# Shaping an antibody against a helix-turn-helix regulator

Our target was a helix-turn-helix transcriptional regulator from Enterococcus cecorum, or possibly one domain of it. The site was a short loop and the helices around it, a surface that mixed charged and hydrophobic side chains.

The target sequence: MNGYQKLKELRESKGLSIEEMAKLLGRTPKTYKRIEDGITLITGYNFLKRIKENFPDFDMNELYKS

The starting antibody Fv: VH: QVQLVQSGAEVKKPGSSVKVSCRASGGTSDAYAVSWVRQAPGQGLEWMGGIRPTYGLTHYAQKFQGRVTITADASTSTAYMELSSLRSEDTAVYYCARVERFTYDGDSPSGTGFEYWGQGTLVTVSS VL: AIRMTQSPSSVSASVGDRVTITCRASQSIKNRLAWYQQKPGKAPKLLIYSASSLESGVPSRFSGSGSGTDFTLTISSLQPEDFATYYCQQANYESSTFGPGTKVDIK

Here is the predicted structure of the unmutated complex.
């Protein structure tokens, strides 16, 4: 599963901190960091919806690339 | 090559509010931030807060929490700072500043400094 | 918030002098330190970012050094246009703090 690497790349490309990205995606910084590090699965309708809403040019299929 | 142009000077009474605008030209990145910094006569620089206009993310200095509201309209490249419940000690020049370059260290963008500054807006609070 | 101090508060110097200004943070800020020059009636101008990186268009007589809590701005040979007030900044965009400033005056 390569989705967590793509999420980190997205965040870095926008110059966003872990705290800022967590706020945008409706998570605590700790939980978001665990998702980005591949420790916690990329799940939850609202999490994915917020990615689409905040990053409309991001290809959501990148989250499932291997 | 980013230019920041602020709204004109204001004279305000204690207890009122002021809203200062900061319009940018020349920037091309959506990974920018706008900060507000004030300077009372004869005093140093004081950071008030900032915004990521693309995302509406705001950060405030604790001293100003509850009195300052920072907003932005990304479609017009304009940021706003509104300070309420004005007091005579709020008399200052208010600067907007813009960060276009972020040094990245994993947890926070930092170490970049404020690359571009507006001309400043004098707000005088007197009865 | 991280407290920043500067030393000296002012200095009198002559053209050609080497001027050194120090800045101290209340806790480690790694290299997240910027330096600004400000002349009366003007907005600040960024000189140094990331403690030691020279901003584009800034003369090479300006240099920055340090990391952690102790930082230095050096002007190797003071020029007439360098008489100004200098500020250090803990340059975290999300929660920033400026030092109190150091005024460099003509002797």
């Amino acid at each position: 599963m390569n989705g967590y690497q793509k999420l980190k790349e997205l965040r870095e490309s926008k110059g966003l901190s872990i705290e800022e990205m967590a706020k945008l995606l409706g998570r605590t910084p700790k939980t978001y960091k665990r998702i980005e590090d591949g420790i916690t699965l990329i799940t939850g309708y609202n999490f994915l919806k917020r990615i689409k809403e905040n990053f409309p040019d991001f290809d959501m299929n990148e989250l499932y690339k291997s | 090559q980013v230019q920041l142009v602020q709204s004109g000077a204001e004279v305000k009474k204690p207890g009122s509010s002021v809203k200062v605008s900061c319009r940018a030209s020349g920037g091309t990145s959506d990974a920018y931030a706008v900060s507000w910094v004030r300077q009372a006569p004869g005093q140093g620089l004081e950071w008030m807060g900032g915004i990521r206009p693309t995302y509406g993310l705001t950060h405030y200095a604790q001293k100003f929490q509850g009195r300052v509201t920072i907003t932005a309209d990304a479609s017009t490249s304009t940021a706003y700072m509104e300070l309420s419940s004005l007091r005579s000690e709020d008399t200052a020049v208010y600067y907007c500043a813009r960060v276009e370059r972020f040094t990245y260290d994993g947890d926070s963008p930092s170490g970049t400094g404020f690359e571009y500054w507006g001309q400043g807006t004098l707000v005088t609070v007197s009865s | 918030a991280i407290r920043m101090t500067q030393s000296p508060s002012s200095v009198s110097a002559s053209v050609g002098d080497r001027v050194t200004i120090t800045c101290r943070a209340s806790q480690s800020i790694k290299n997240r330190l910027a330096w600004y020059q400000q002349k009366p009636g003007k907005a600040p101008k960024l000189l140094i970012y990331s403690a030691s990186s020279l901003e584009s268009g800034v003369p090479s007589r300006f240099s920055g050094s340090g990391s952690g809590t102790d930082f230095t701005l050096t002007i190797s040979s003071l020029q007439p246009e360098d008489f100004a007030t200098y500020y250090c900044q803990q340059a975290n965009y999300e929660s920033s703090t400026f030092g109190p400033g150091t005024k460099v005056d003509i002797k």

Numbering ran sequentially along each chain. Every structure and every verdict on binding here came from computation, with nothing measured in an experiment.

At the start, heavy-chain R52 formed a salt bridge with target E20 and hydrogen-bonded to the backbone of target G15. Heavy-chain H59 and light-chain Y93 and E94 also gathered around E20. Heavy-chain Y55 and L57 lay against a patch around target L24, while heavy-chain D30 and A31 met target K14.

## 1. Heavy-chain position 31

We began with A to Y at heavy-chain position 31, and the design ranked about the same. This CDR-H1 residue rested against target K14 both before and after. The much larger ring was accommodated, but it found no new partner, and the starting design stayed in place.

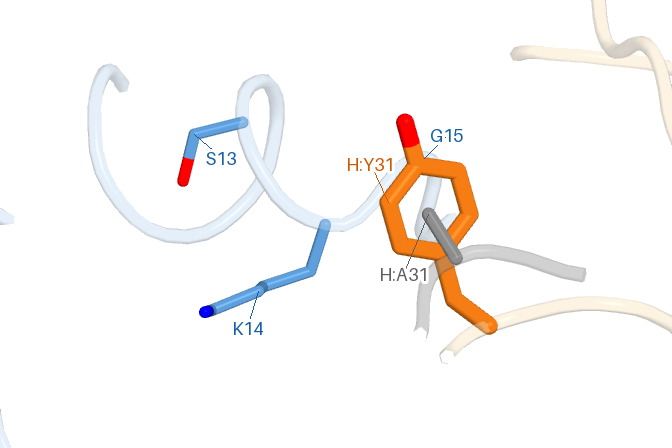
Heavy-chain A to Y at position 31 near target S13, K14 and G15, with the old side chain gray, the new one orange and the target's residues blue. Throughout, dashed lines are the polar contacts of just the one model drawn; the description keeps to bonds found in a majority of the models.

## 2. Heavy-chain positions 55, 57 and 107

This design combined three heavy-chain replacements: Y to F at position 55, L to F at position 57 and D to N at position 107. It was a poorer predicted binder.

In CDR-H2, the new rings kept the old contacts, with position 55 adding target K14 and position 57 adding target L16. In CDR-H3, N107 settled against target I18 and K33 and made a backbone hydrogen bond to target R11. But heavy-chain R52 lost its salt bridge to target E20, heavy-chain H59 stopped packing there, and light-chain E94 lost its hydrogen bond to target S17. Those losses may have outweighed the gains, though no single replacement could be blamed.

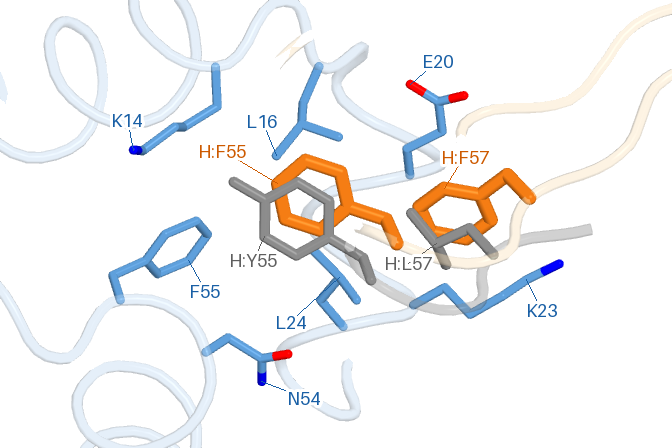
Heavy-chain Y to F at position 55 and L to F at position 57, with target K14, L16, E20, K23, L24 and F55.

## 3. Heavy-chain position 52

With R to V at heavy-chain position 52, the modelled interaction became far weaker. The antibody no longer had a reliable placement on the target. Arginine had reached from CDR-H2 to pair with the charge of target E20 and donate a hydrogen bond to the G15 backbone. A short, nonpolar valine side chain could do neither, which probably explained the loss.

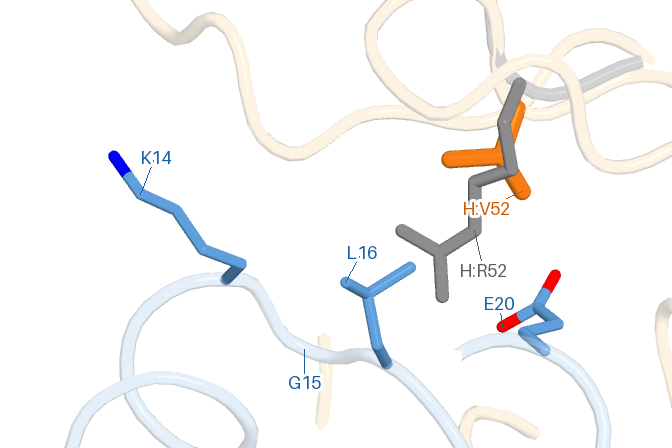
Heavy-chain R to V at position 52, laid onto the earlier design's pose, with target K14, G15, L16 and E20.

## 4. Heavy-chain position 57

Next came L to V at heavy-chain position 57, which ranked worse. Leucine had lain across target E20, K23 and L24, whereas valine no longer packed against K23. Neighboring heavy-chain T58 gained a backbone hydrogen bond to that lysine, apparently without making up the difference. The likely lesson was reach: valine was hydrophobic too, but a carbon shorter.

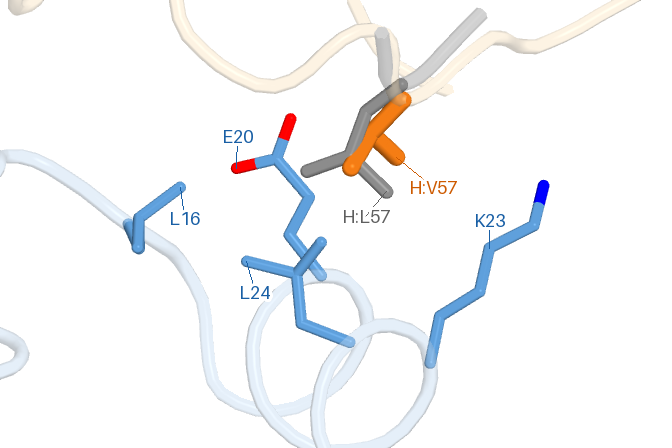
Heavy-chain L to V at position 57, with target L16, E20, K23 and L24.

## 5. Heavy-chain position 28

Replacing T with S at heavy-chain position 28 left predicted binding essentially unchanged. Neither residue held a lasting contact with the target, so removing a methyl group from this part of CDR-H1 had little to disturb.

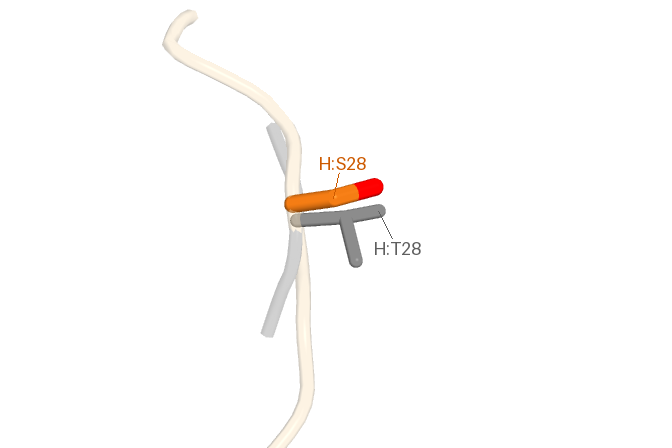
Heavy-chain T to S at position 28, with no target residue close enough to be drawn.

## 6. Heavy-chain position 109

The design with P to E at heavy-chain position 109 ranked level with the best design so far. Glutamate leaned on target S17 just as proline had, and its charge found no partner. This CDR-H3 contact did not seem to need proline's rigid ring.

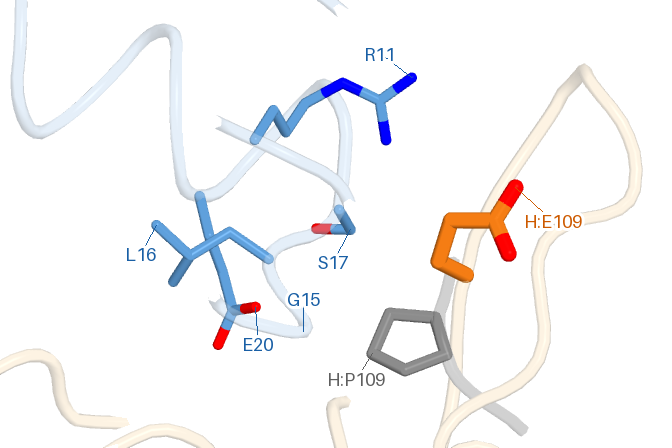
Heavy-chain P to E at position 109, with target R11, G15, L16, S17 and E20.

## 7. Heavy-chain positions 30, 57 and 102

Here the heavy chain took D to E at position 30, L to M at position 57 and F to Q at position 102. The result was a much poorer predicted binder, and its position on the target became uncertain.

Previously, D30 had paired with target K14, L57 had covered target E20, K23 and L24, and F102 had only grazed target G15. The first two replacements looked conservative, keeping charge and hydrophobicity, but without a trustworthy structure we could not trace the damage.

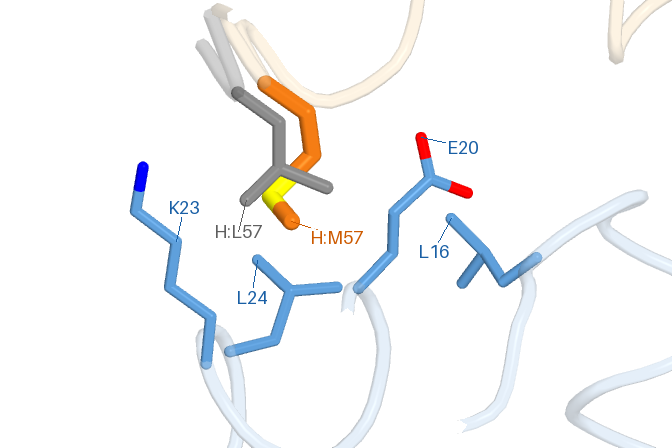
Heavy-chain L to M at position 57, with target L16, E20, K23 and L24.

## 8. Heavy-chain position 102

On its own, F to H at heavy-chain position 102 made no real difference to the ranking. Histidine sat more closely against target G15 than phenylalanine had, and heavy-chain R52 picked up contact with target L16. Extra contact did not amount to a better prediction, and the replacement was not kept.

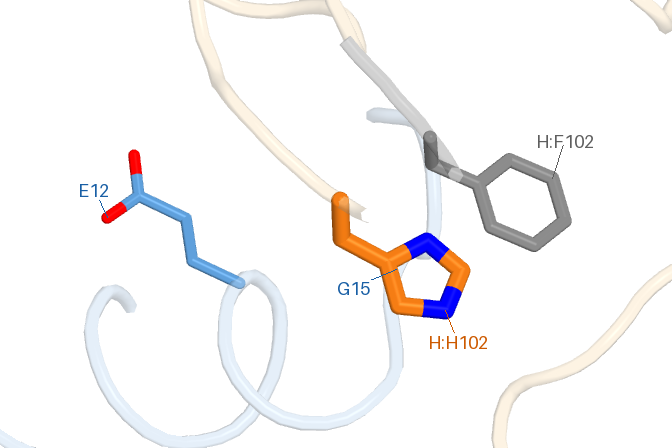
Heavy-chain F to H at position 102, beside target E12 and G15.

## 9. Heavy-chain position 52

The design carrying R to L at heavy-chain position 52 ranked far worse. As with valine, no dependable binding arrangement emerged. Leucine offered more hydrophobic bulk, but still no charge for target E20 and no side-chain donor for the G15 backbone. Together, these results suggested that arginine's long, charged side chain anchored the interface.

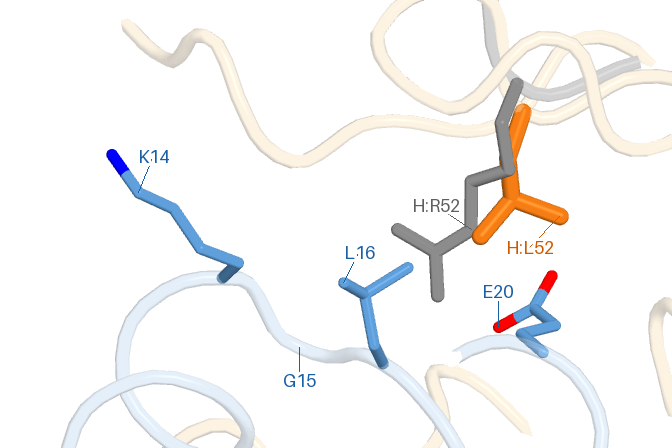
Heavy-chain R to L at position 52, laid onto the earlier design's pose, with target K14, G15, L16 and E20.

## 10. Heavy-chain position 104

After Y to H at heavy-chain position 104, the modelled interaction was about as strong as before. Histidine preserved tyrosine's packing against target E12 and added a hydrogen bond to that residue's backbone. Such a bond has to compete with water, which may be why it brought no clear gain.

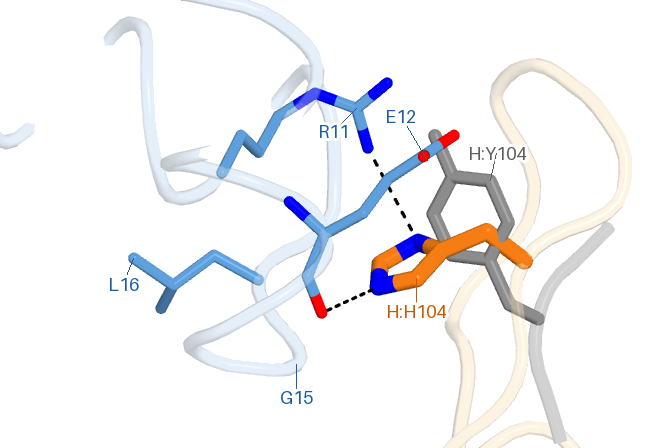
Heavy-chain Y to H at position 104, with target R11, E12, G15 and L16.

## 11. Heavy-chain positions 30, 52 and 59

Three heavy-chain replacements came together: D to Q at position 30, R to Y at position 52 and H to R at position 59. The modelled interaction weakened sharply, leaving no credible docked structure.

The original residues had supplied salt bridges to target K14 and E20, along with hydrogen bonds to G15 and E20. Losing R52 was the natural suspect, given the earlier results, although this design did not isolate it. Placing an arginine at position 59 did not rescue the combination.

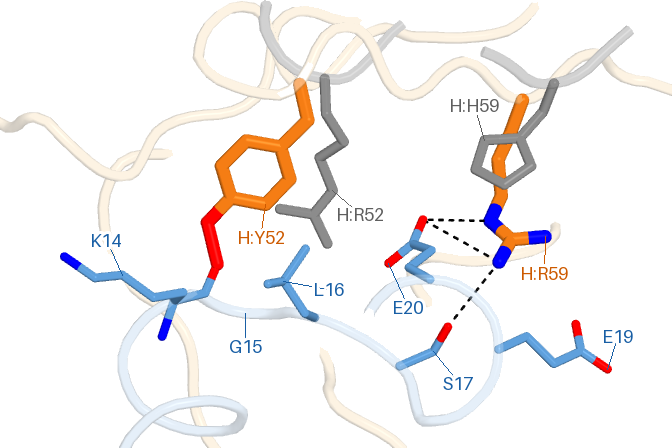
Heavy-chain R to Y at position 52 and H to R at position 59, with target K14, G15, S17, E19 and E20.

## 12. Heavy-chain position 31

Changing A to I at heavy-chain position 31 gave a better predicted binder, and this became the best design so far. Isoleucine packed on target K14, as alanine had, while the salt bridge from heavy-chain D30 to K14 disappeared.

A lysine has a hydrocarbon stem beneath its charged tip, and a branched aliphatic side chain may have fitted that stem more snugly. Size alone could not be the reason, since tyrosine had brought no gain. The contacts themselves did not settle the explanation.

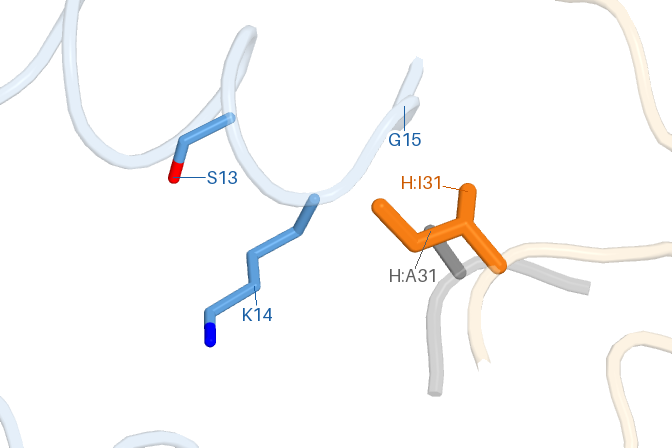
Heavy-chain A to I at position 31, with target S13, K14 and G15.

## 13. Heavy-chain positions 104, 107 and 108

With I31 carried forward, the heavy chain received Y to W at position 104, D to S at position 107 and S to G at position 108. This design ranked worse.

In the best design so far, Y104 now lay against target E12, G15 and L16 and hydrogen-bonded to the L16 backbone. D107 formed salt bridges with target K8 and K33 and a backbone hydrogen bond to R11, despite sitting near the like charge of target E36.

Tryptophan kept only E12 and G15, although heavy-chain P109 gained contact with L16. Neither S107 nor G108 engaged the target consistently. Giving up aspartate's charge pairing was a plausible cost, but it could not be separated from the other changes.

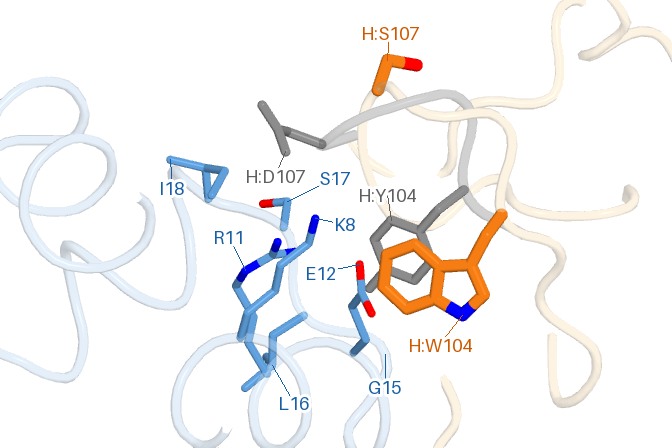
Heavy-chain Y to W at position 104 and D to S at position 107, with target K8, R11, E12, G15 and L16.

## 14. Heavy-chain positions 104, 108 and 109

This design joined heavy-chain Y to W at position 104, S to G at position 108 and P to Q at position 109. The modelled interaction got stronger, and all three were carried forward.

Tryptophan lacked tyrosine's hydrogen bond, but spread across target E12, G15, L16 and S17. G108 made a backbone-to-backbone hydrogen bond with target I18, where serine had made no lasting contact, and heavy-chain G106 gained a backbone hydrogen bond to target K33. Q109 gave up proline's contact with target S17. Heavy-chain R52 lost a hydrogen bond to the target K14 backbone, and heavy-chain D107 lost its bond to target R11 and its packing on K33.

Adding glycine and removing proline may have freed CDR-H3 to settle differently. Since W104 and G108 had also appeared in the poorer design 13, their value seemed to depend on keeping D107, introducing Q109, or both.

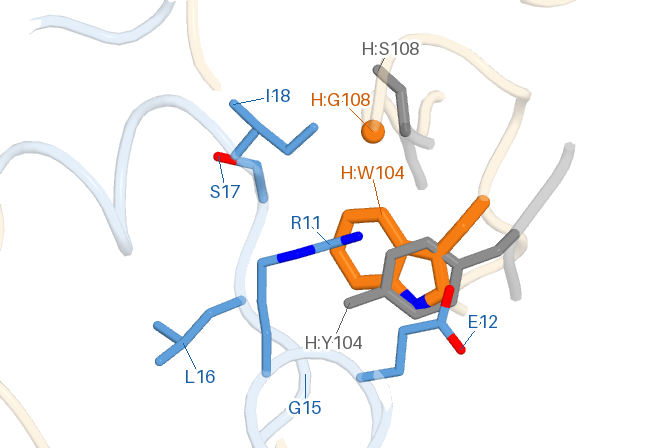
Heavy-chain Y to W at position 104 and S to G at position 108, with target E12, G15, L16, S17 and I18.

## 15. Light-chain position 93

Y to E at light-chain position 93 produced a comparable predicted binder, and was not kept. In the best design so far, this CDR-L3 tyrosine packed on target E20 and hydrogen-bonded to it. Glutamate had no persistent contact with the target. That the loss cost so little suggested a supporting role, perhaps because the heavy chain already held E20.

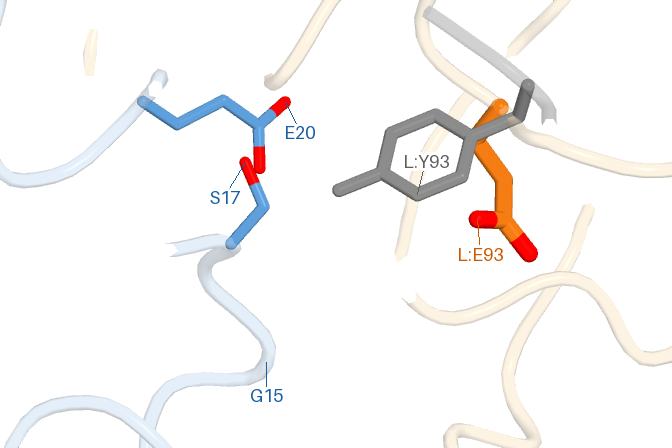
Light-chain Y to E at position 93, with target G15, S17 and E20.

## 16. Heavy-chain positions 55 and 58, light-chain position 94

Heavy-chain Y to F at position 55 and T to A at position 58 were combined with light-chain E to K at position 94. The design ranked far worse, and the complex could not be modelled with confidence.

Heavy-chain Y55 had packed against target L16, L24 and F55, while T58 only brushed target K23. Light-chain E94 had hydrogen-bonded to target S17, close to the acidic E19 and E20. A lysine there might have seemed a good match, yet the combination fared badly. Both designs with phenylalanine at heavy-chain position 55 ranked lower, but neither tested it alone.

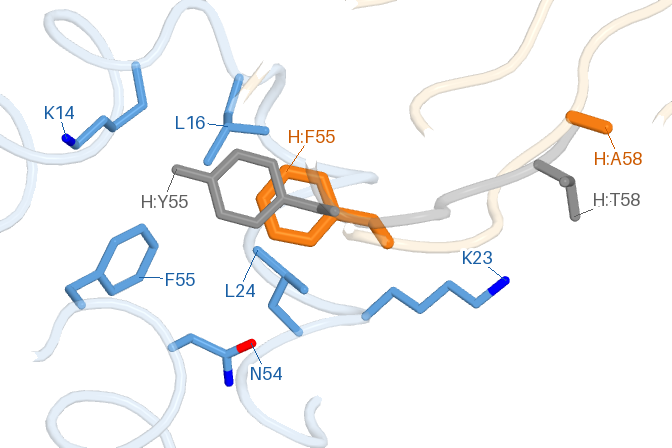
Heavy-chain Y to F at position 55 and T to A at position 58, with target K14, L16, K23, L24 and F55.

## 17. Heavy-chain position 33

With A to V at heavy-chain position 33, we had a better predicted binder and a new best design so far. Neither side chain was in steady touch with the target. Elsewhere, heavy-chain R52 gained packing on target L16, and light-chain E94 stopped packing on the like-charged target E20. Valine may have subtly braced the neighboring loops, though the contacts left the cause open.

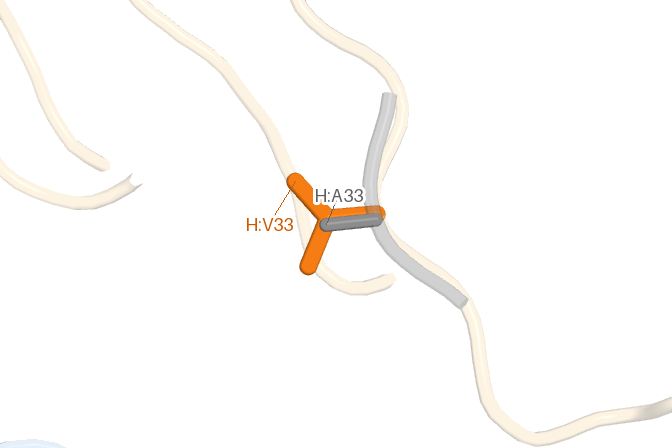
Heavy-chain A to V at position 33, with no target residue close enough to be drawn.

## What this target asked of a binder

Design 17 was the best overall, ranking far better than the start, with a confidently predicted interface. It carried heavy-chain I31, V33, W104, G108 and Q109, and an unchanged light chain.

Its sequence: VH: QVQLVQSGAEVKKPGSSVKVSCRASGGTSDIYVVSWVRQAPGQGLEWMGGIRPTYGLTHYAQKFQGRVTITADASTSTAYMELSSLRSEDTAVYYCARVERFTWDGDGQSGTGFEYWGQGTLVTVSS VL: AIRMTQSPSSVSASVGDRVTITCRASQSIKNRLAWYQQKPGKAPKLLIYSASSLESGVPSRFSGSGSGTDFTLTISSLQPEDFATYYCQQANYESSTFGPGTKVDIK

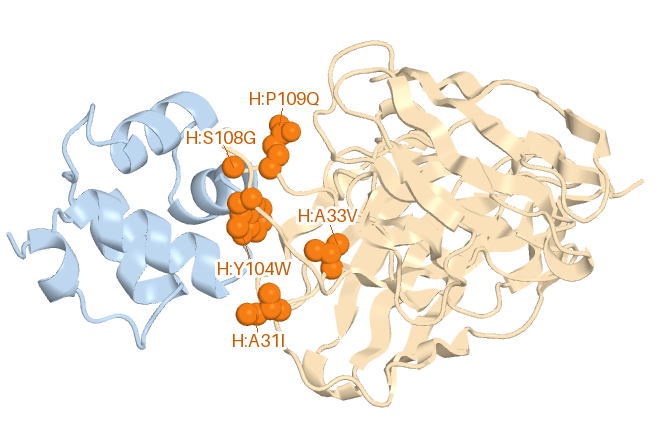
The whole final complex, with the target pale blue, the binder pale orange and the side chains that differ from the start as orange spheres.

Above all, the predictions favored arginine at heavy-chain position 52, bridging target E20 and the G15 backbone. Heavy-chain H59 and light-chain Y93 and E94 supplied surrounding hydrogen bonds, though Y93 was replaceable. Heavy-chain Y55 and L57 covered the hydrophobic patch, with leucine preferred to the shorter valine.

They also favored isoleucine at heavy-chain position 31 against target K14, and valine at position 33 behind the contact surface. In CDR-H3, they preferred W104, G108 and Q109 as a set, with D107 retained, laying a broad ring over the target loop and backbone hydrogen bonds onto target I18 and K33.

The predictions argued against uncharged replacements for heavy-chain R52, a shorter side chain at position 57, and combinations that disturbed the bonds around target E20 and S17.